The starting design was a 118-residue nanobody directed at a VRR-NUC domain-containing protein. All structures and binding outcomes described here were computed, and none was measured.

Target sequence: MQIENDIEKYLVRQIKRIGALCYKFTSPGTRGVPDRIILYQGNVFFVELKRPGGKPRKDQLKIIEKFKEQLIPVFVIDSKQGVDMLIYAMQSGIARVMPDMSHKKE

Starting nanobody: QLQLVESGGGLVQAGGSLRLSCTASGSTFVVGWFRQGPGKEREFVASINVSGGNTYYADSVKGRFTISRDNAKNTLYLQMNSLKSEDTAVYYCAAFEAEDRIFGLLHWGKGTRVTVSS

Co-folded model of the target and the binder:
Amino acid sequence: MQIENDIEKYLVRQIKRIGALCYKFTSPGTRGVPDRIILYQGNVFFVELKRPGGKPRKDQLKIIEKFKEQLIPVFVIDSKQGVDMLIYAMQSGIARVMPDMSHKKE
Amino acid sequence: QLQLVESGGGLVQAGGSLRLSCTASGSTFVVGWFRQGPGKEREFVASINVSGGNTYYADSVKGRFTISRDNAKNTLYLQMNSLKSEDTAVYYCAAFEAEDRIFGLLHWGKGTRVTVSS
């Protein structure tokens, strides 16, 4: 909890620094939704926070896959370095850097 | 699973140059370099957007380090010039995977050691 909370605080601070929005995300009646919703320059995506080395639970993985099927990225972040890479991805146009998933379903 | 393999580390004199490579076994969309010096936390060095070629550098390396990518070889490079003793660290390649049921996990290589002697 302490280390995960530190990563979360760092995420919120870094998102605010670049002028984006980062809110807690909940879905009553649906388990395993990502922790945070992020809004930046017309893009919406999500972050699941973990302590270092932590992995998403089974219910979280199912939800993350459903979001990916809708072409909405969910980032699993377990370090300040992961936050730094996410910030770079956002500033580089996250939607423009994501692969074209339409060709992978054959 | 995405595999990242770094190479090119070694011993170099201050003022010298070194080129690091990182080869990925699969598709990536944002890749970068981090480093961990003795007694220090792992810190960001540089990153590149795979598609657009946009680059970003830590202030401590701007003007001395250049990140680049060869998409045909799925390989990331870090050209390090004007090396200082403060650049001594284990350098790690990191990437967000671009395909295969990826959940936006940040993947790390094992690291390559760079030692800059005075």
């Amino acid at each position: 909890m302490q280390i995960e909370n530190d990563i979360e605080k760092y995420l919120v601070r870094q998102i605010k620094r670049i002028g984006a929005l980062c809110y807690k995300f909940t879905s009553p009646g649906t388990r395993g939704v990502p922790d945070r919703i992020i809004l930046y320059q017309g893009n919406v995506f999500f972050v699941e926070l973990k302590r270092p080395g932590g992995k998403p639970r089974k219910d979280q993985l199912k939800i993350i896959e459903k979001f990916k099927e809708q072409l909405i990225p969910v980032f699993v972040i377990d370090s300040k370095q992961g936050v730094d890479m996410l910030i770079y991805a956002m500033q580089s146009g996250i939607a423009r850097v994501m692969p074209d998933m339409s060709h992978k379903k054959e | 699973q995405l595999q990242l393999v770094e190479s090119g580390g070694g011993l170099v004199q201050a003022g010298g140059s070194l080129r690091l490579s990182c080869t990925a076994s699969g598709s990536t969309f944002v890749v970068g370099w981090f480093r961990q010096g003795p007694g220090k936390e792992r810190e960001f060095v540089a990153s590149i957007n795979v598609s657009g070629g946009n680059t970003y550098y830590a202030d401590s390396v701007k003007g001395r380090f250049t990140i680049s990518r060869d998409n045909a070889k799925n390989t990331l490079y870090l050209q390090m010039n004007s090396l200082k003793s403060e650049d001594t660290a284990v350098y790690y390649c990191a990437a967000f995977e671009a395909e295969d049921r990826i959940f936006g996990l940040l993947h790390w290589g094992k690291g390559t050691r760079v030692t800059v002697s005075s």

Residues are numbered sequentially along each chain, without an antibody numbering scheme. The nanobody sat across a target strand and the helix that follows it. Binder Phe96 bridged them, touching Phe75 and Ile77 on the strand and Met85 and Leu86 on the helix. The binder's Val30, Phe34, Arg42, Tyr56, Leu106 and Trp108 lined the helix, while its Phe29, Phe103 and Leu105 met the strand. Each trial edited the best design so far, called the parent.

## Trial 1: Ser47Arg + Phe103Gly

Ser47Arg + Phe103Gly came out behind the parent in the prediction. Binder Ser47 had only grazed target Met85 and Tyr88, while Phe103 had shared a backbone hydrogen bond with target Val76. The variant could not be placed reliably. A bulky charge near the helix or a floppier loop could have been responsible.

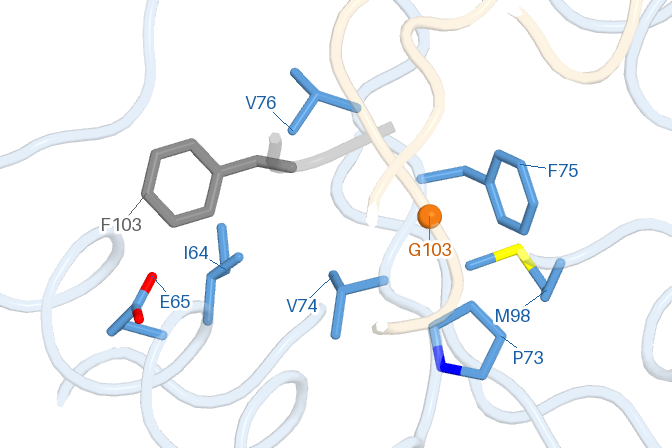
Phe103Gly laid onto the parent's pose near target Val74, Phe75 and Val76, with the old side chain gray, the new residue orange and target residues blue. The close-ups each come from a single predicted structure, whose polar contacts are dashed; a bond that most other predictions lack is treated as absent in the text.

## Trial 2: Phe96Asp + Asp100Gly

With Phe96Asp + Asp100Gly, the design fell behind in the prediction. Binder Phe96 had rested among target Phe75, Ile77, Met85 and Leu86, whereas binder Asp100 had scarcely reached target Lys68. No dependable pose emerged. Burying a carboxylate among hydrophobic residues is costly, which makes Phe96Asp the likelier cause, though it was not tested alone.

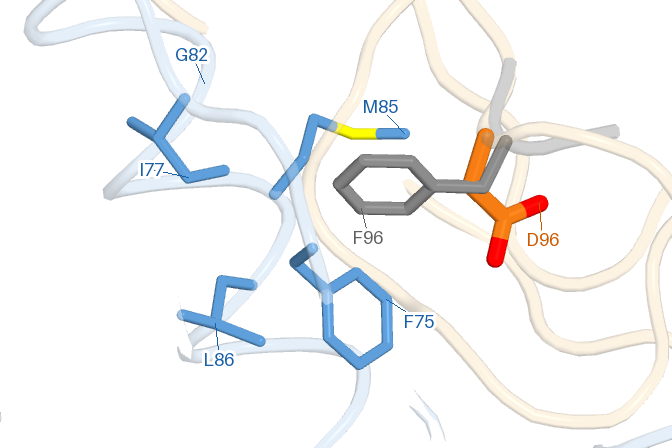
Phe96Asp laid onto the parent's pose among target Phe75, Ile77, Met85 and Leu86.

## Trial 3: Val30Leu

Val30Leu came out about level with the parent and was not kept. Like valine, leucine lay against target Met85 and Ala89, so this patch of helix appeared to accept a slightly larger aliphatic group. Elsewhere, binder Phe103 gained contact with target Met98, and binder Phe96 lost target Ile77.

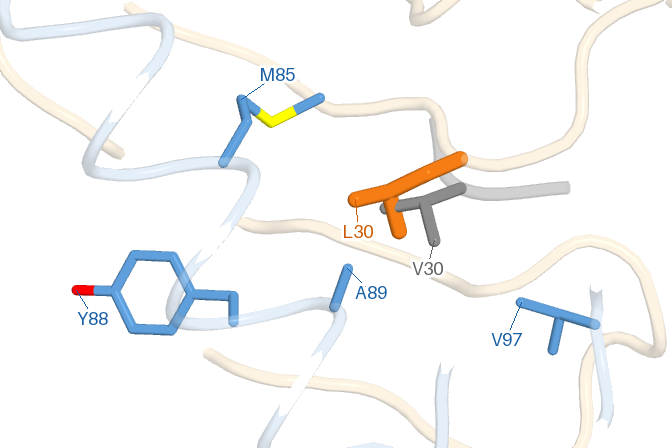
Val30Leu beside target Met85, Tyr88 and Ala89.

## Trial 4: Phe96Leu

The prediction was essentially unchanged by Phe96Leu, and the parent stayed. Leucine held on to target Met85 but gave up the ring's contacts with Phe75, Ile77 and Leu86. That this cost so little suggests hydrophobic character mattered more here than aromaticity.

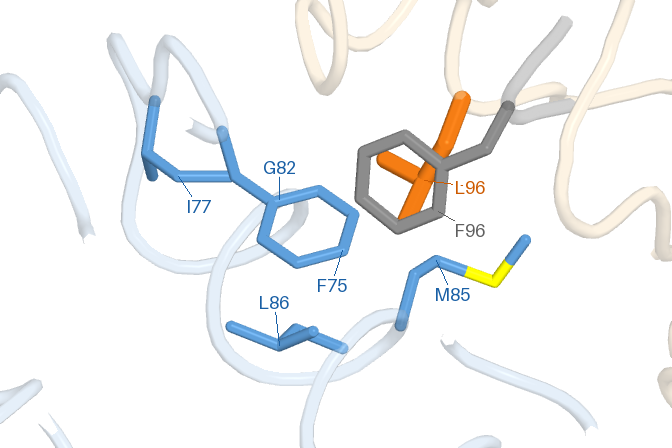
Phe96Leu among target Phe75, Ile77, Met85 and Leu86.

## Trial 5: Phe29Tyr + Glu99Asp

Phe29Tyr + Glu99Asp finished roughly even with the parent and was set aside. Binder Phe29 had touched target Phe75, Val97 and Met98, while tyrosine met Met98 and Pro99. Shortening binder Glu99 removed a faint contact with target Lys68. Neither original side chain seemed essential.

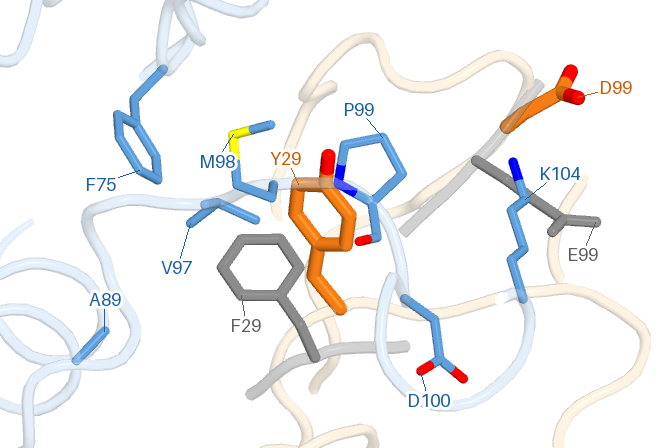
Phe29Tyr + Glu99Asp with target Phe75, Val97, Met98 and Pro99.

## Trial 6: Phe29Tyr + Leu105Thr

Phe29Tyr + Leu105Thr came out neither ahead nor behind, leaving the parent in place. Of the old ring's target partners, tyrosine retained only Val97, and threonine merely brushed target Val76, where leucine had been well seated. The lost contacts probably contributed little.

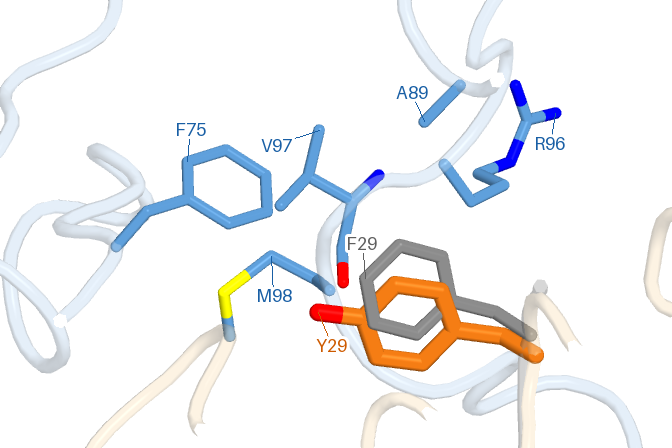
Phe29Tyr near target Phe75, Val97 and Met98.

## Trial 7: Ala95Met + Phe96Tyr

The prediction put Ala95Met + Phe96Tyr behind the parent. Binder Ala95 had made no lasting target contact, Phe96 had occupied the hydrophobic patch between strand and helix, and the variant's placement was uncertain. The new hydroxyl may have lacked a partner in that patch, or methionine may have disturbed the nanobody's own packing.

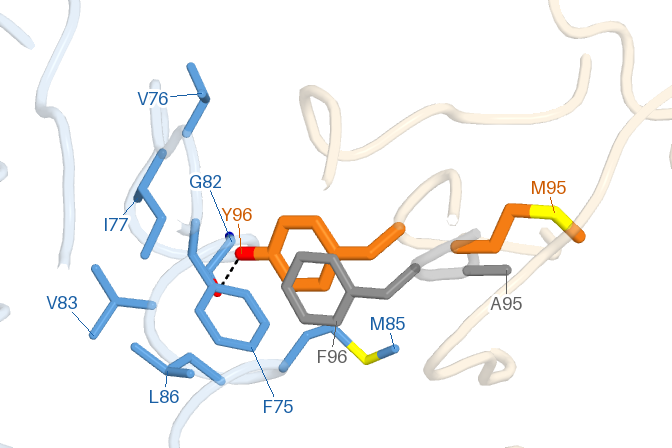
Ala95Met + Phe96Tyr with target Phe75, Ile77, Met85 and Leu86.

## Trial 8: Ala94Tyr

On its own, Ala94Tyr came out behind in the prediction. The binder's alanine had lightly touched target Met85, and with tyrosine the complex had no trustworthy arrangement. There was probably too little room for a large ring so near the helix.

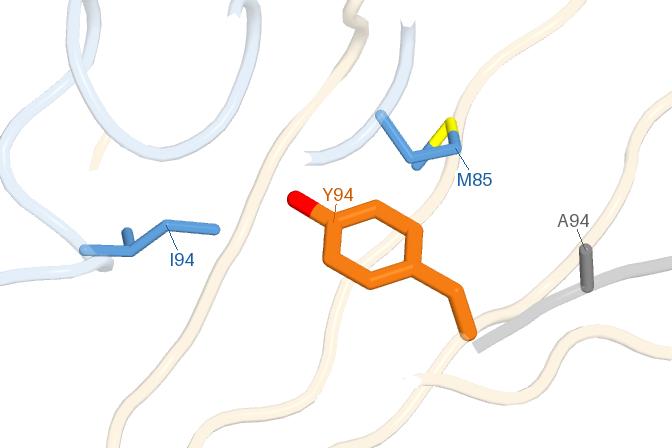
Ala94Tyr with target Met85 and Ile94.

## Trial 9: Leu105Val

Leu105Val left the design about level and was not adopted. Leucine's contact with target Val76 became marginal with the shorter valine, as it had with threonine. Close packing from this binder position appeared dispensable.

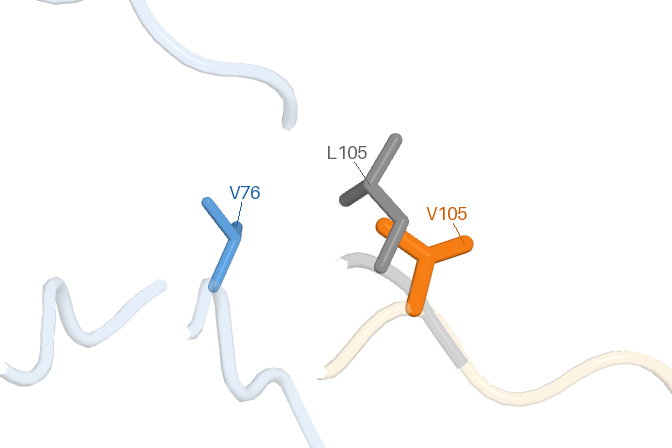
Leu105Val beside target Val76.

## Trial 10: Val31Ile + Gly104Ile

Val31Ile + Gly104Ile came out far ahead in the prediction and became the parent. Binder position 31 only skimmed target Met85 before and after. Gly104 had lain loosely along the target strand, whereas Ile104 pressed against its Pro73 and Phe75 and formed backbone-to-backbone hydrogen bonds with Val74 and Val76. Nearby, binder Arg101 gained a backbone hydrogen bond to target Lys68, and binder Ile102 settled against target Ile64 and Glu65.

Replacing flexible glycine with a residue that favors an extended backbone plausibly helped the loop pair with the strand. The contacts point to Gly104Ile, although the edits were not separated.

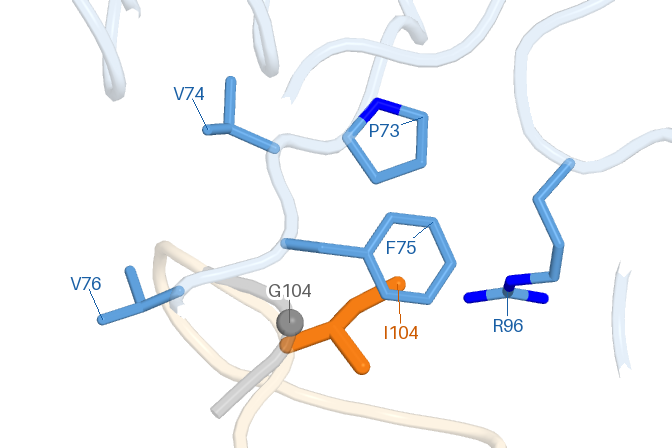
Gly104Ile alongside target Pro73, Val74, Phe75 and Val76.

## Trial 11: Val30Thr + Gly32Ala

Against the new parent, Val30Thr + Gly32Ala landed far behind in the prediction. Binder Val30 had covered target Met85, Tyr88 and Ala89, with Gly32 just reaching Met85. The variant found no convincing pose. Threonine may have put a hydroxyl against a nonpolar surface, or alanine's added methyl may have crowded the helix.

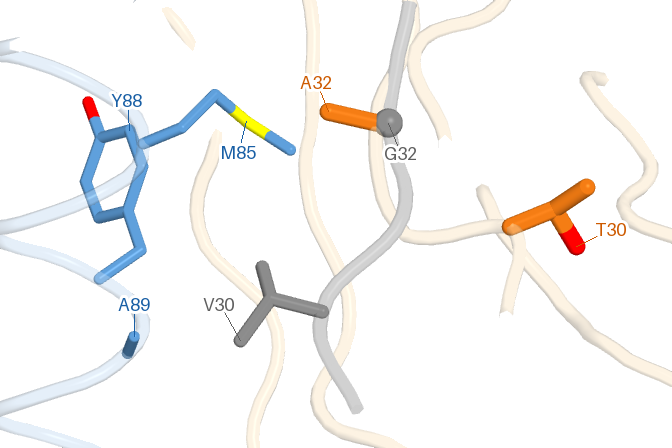
Val30Thr + Gly32Ala laid onto the parent's pose beside target Met85, Tyr88 and Ala89.

## Trial 12: Phe29Tyr + Asn49Ala

Phe29Tyr + Asn49Ala roughly tied with the parent and was not carried forward. Binder Phe29 had leaned on target Phe75 and Ile94, while tyrosine kept only a light touch on Ile94. Binder position 49 hardly met target Ser92 as either residue. Both positions seemed peripheral in this pose.

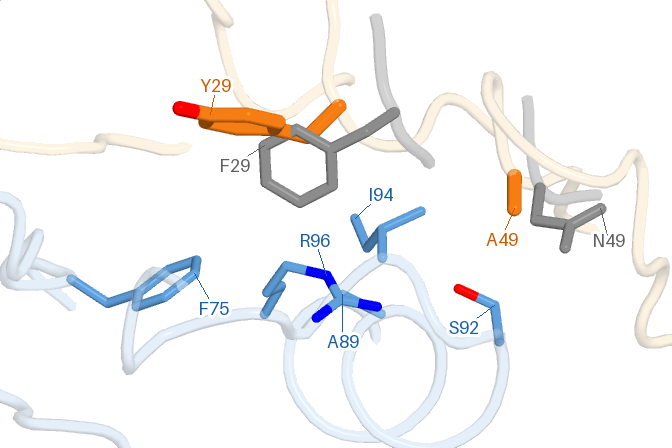
Phe29Tyr + Asn49Ala with target Phe75, Ser92 and Ile94.

## Trial 13: Val30Trp + Ile102Phe

The design carrying Val30Trp + Ile102Phe came out far behind in the prediction. Tryptophan kept valine's contacts with target Met85, Tyr88 and Ala89 and added Ser92, which binder Tyr56 also reached. Phe102 retained target Glu65 but lost Ile64, and binder Ile104 slipped off target Pro73. Either larger ring may have shifted the loop from its best fit, despite the wider contact along the helix.

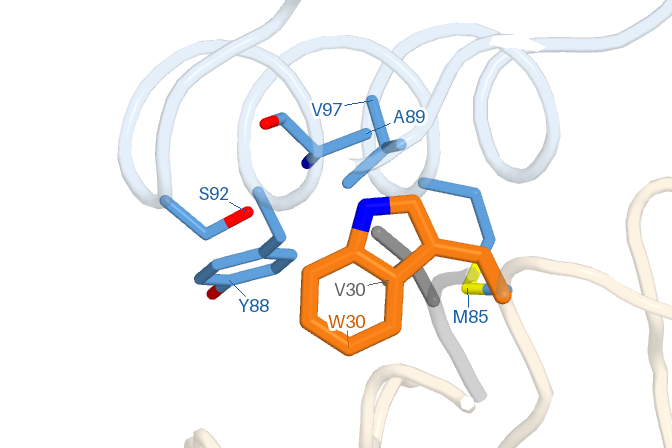
Val30Trp against target Met85, Tyr88, Ala89 and Ser92.

## Trial 14: Phe96Trp + Ala98Gln

Phe96Trp + Ala98Gln trailed the parent in the prediction. Tryptophan still met target Phe75, Met85 and Leu86 but exchanged Ile77 for Gly82. Binder position 98, previously without a steady partner, now touched the target's Asp100. The indole may have fitted the patch less well, though the contacts do not show which edit was responsible.

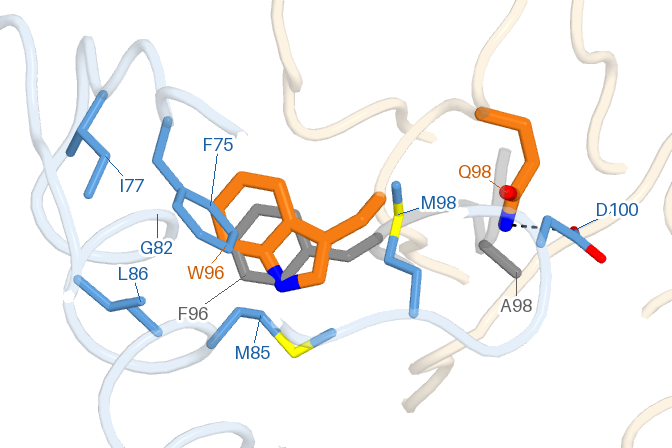
Phe96Trp + Ala98Gln with target Phe75, Ile77, Gly82, Met85 and Asp100.

## Trial 15: Asp100Gln + Phe103Arg

Asp100Gln + Phe103Arg put the design far behind in the prediction. In this parent, binder Phe103 nestled among target Pro56, Leu61 and Val76, of which arginine kept only Val76. Binder Gln100 turned a faint contact with target Lys68 into a backbone hydrogen bond, binder Asn49 bonded to target Ser92, and binder Phe29 reached target Val97. Trading a ring for a charge in a hydrophobic site probably outweighed those gains, though that edit was not isolated.

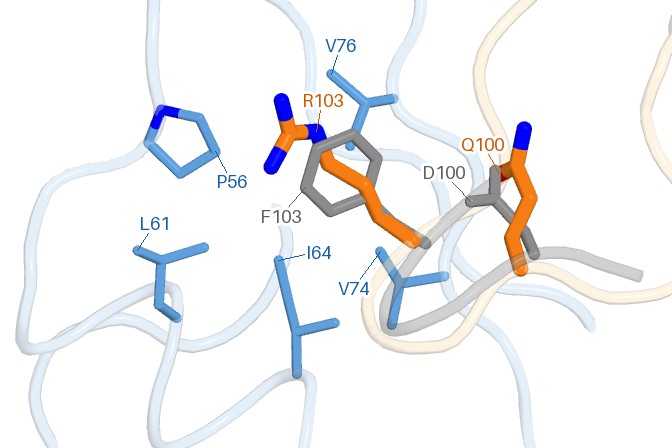
Asp100Gln + Phe103Arg with target Pro56, Leu61, Ile64 and Val76.

## Trial 16: Arg101Pro + Ile104Gln

After Arg101Pro + Ile104Gln the prediction stood about level, so the parent remained. Proline lost the hydrogen bond to target Lys68. Gln104 lost target Pro73 but preserved the Phe75 contact and the backbone pairing with Val74 and Val76. Among other shifts, binder Ile102 left target Ile64 and Glu65, while binder Asn49 bonded to target Ser92. The result suggests that strand pairing mattered more than isoleucine itself.

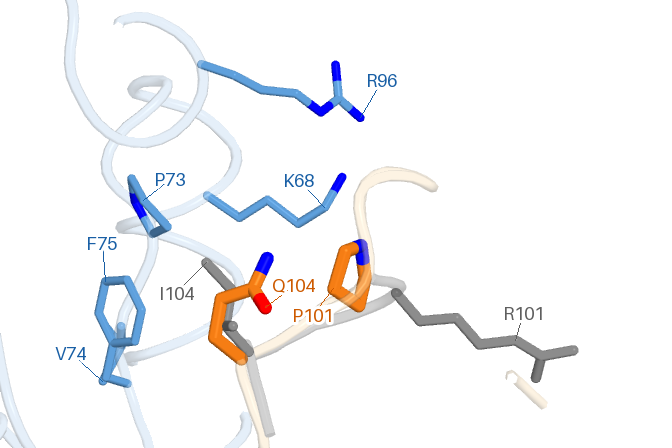
Arg101Pro + Ile104Gln with target Lys68, Pro73, Val74 and Phe75.

## Trial 17: Phe103Tyr

Phe103Tyr came out ahead in the prediction and was carried forward. Tyrosine kept the ring's contacts with target Pro56, Leu61 and Val76. New hydrogen bonds appeared elsewhere, from binder Asn49 to the backbone of target Ser92 and from binder Tyr56 to the backbones of target Gln91 and Ser92. The added hydroxyl had no evident partner, so the benefit may have come from a small change in how the nanobody sat.

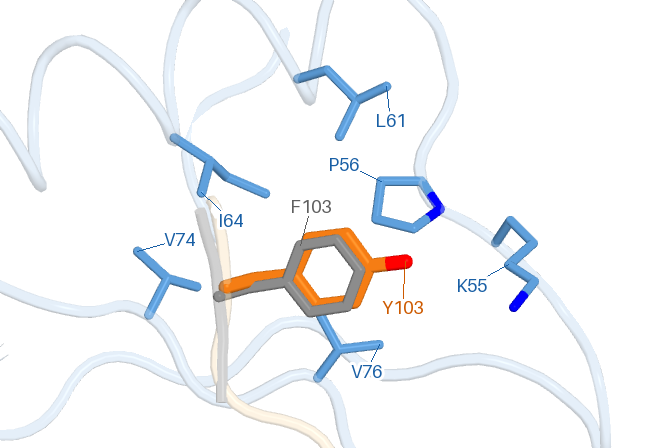
Phe103Tyr among target Pro56, Leu61 and Val76.

## Trial 18: Asn49Ala + Asn54Ile

Asn49Ala + Asn54Ile moved ahead of the parent in the prediction and was kept. Both binder asparagines had touched target Ser92 and hydrogen-bonded to its backbone. Afterwards Ala49 only grazed that serine, Ile54 rested against it, and binder Tyr56 lost its hold on it.

Lost bonds do not readily explain a gain. Exposed hydrogen bonds compete with water, so nonpolar contact may have served better here. Asn49Ala had appeared in a level trial, which hints at Asn54Ile, but both the parent and the companion edit differed then.

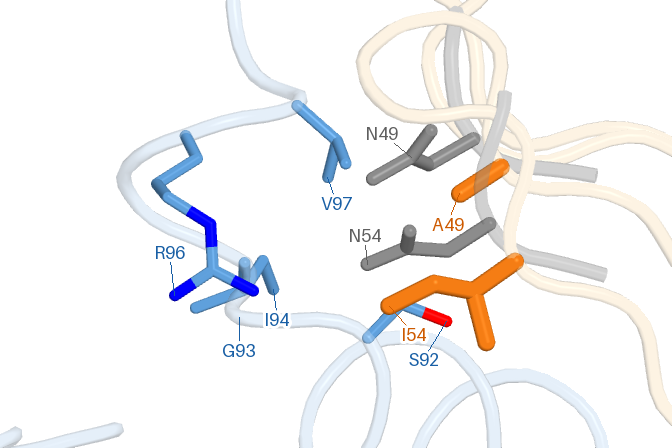
Asn49Ala + Asn54Ile near target Ser92, Gly93 and Ile94.

## The resulting design and what the target wants

The best design overall carried Val31Ile + Asn49Ala + Asn54Ile + Phe103Tyr + Gly104Ile. It came out far ahead of the start in the prediction, with a confidently modelled interface.

Final nanobody: QLQLVESGGGLVQAGGSLRLSCTASGSTFVIGWFRQGPGKEREFVASIAVSGGITYYADSVKGRFTISRDNAKNTLYLQMNSLKSEDTAVYYCAAFEAEDRIYILLHWGKGTRVTVSS

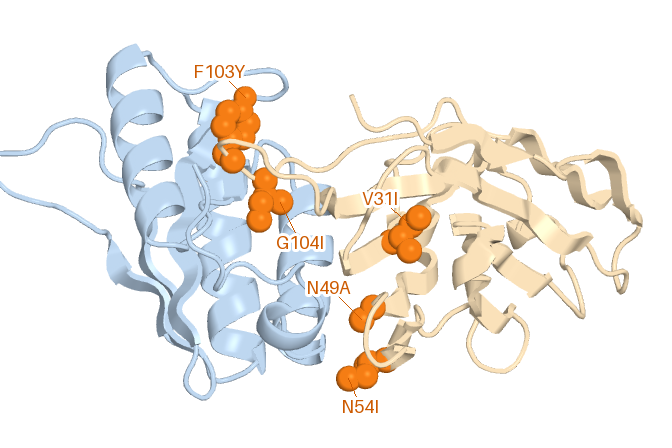
The whole final complex, with the target pale blue, the binder pale orange and the side chains that differ from the start as orange spheres.

The predictions favored a binder loop that pairs its backbone with target Val74 and Val76. Isoleucine or glutamine at binder position 104 supported that pairing, while glycine stayed loose. At binder position 103 they favored an aromatic ring against target Pro56, Leu61 and Val76, with tyrosine ahead of phenylalanine.

Around target Met85, they favored hydrophobic side chains of moderate size: phenylalanine or leucine at binder position 96, and valine or leucine at 30. The binder's Phe34, Arg42, Phe44, Tyr56, Leu106 and Trp108 completed the contact along that helix, but were never edited. By target Ser92, binder Ala49 with Ile54 was preferred to a pair of asparagines. Binder positions 29, 99, 101 and 105 tolerated the substitutions tried.

The predictions argued against a large ring at binder position 94. On the less certain evidence of paired edits, they also argued against aspartate, tyrosine or tryptophan at 96, threonine or tryptophan at 30, enlarging Gly32, and glycine or arginine at 103. Overall, they favored a paired strand flanked by snug hydrophobic contacts, with charge and excess bulk kept out of those sites.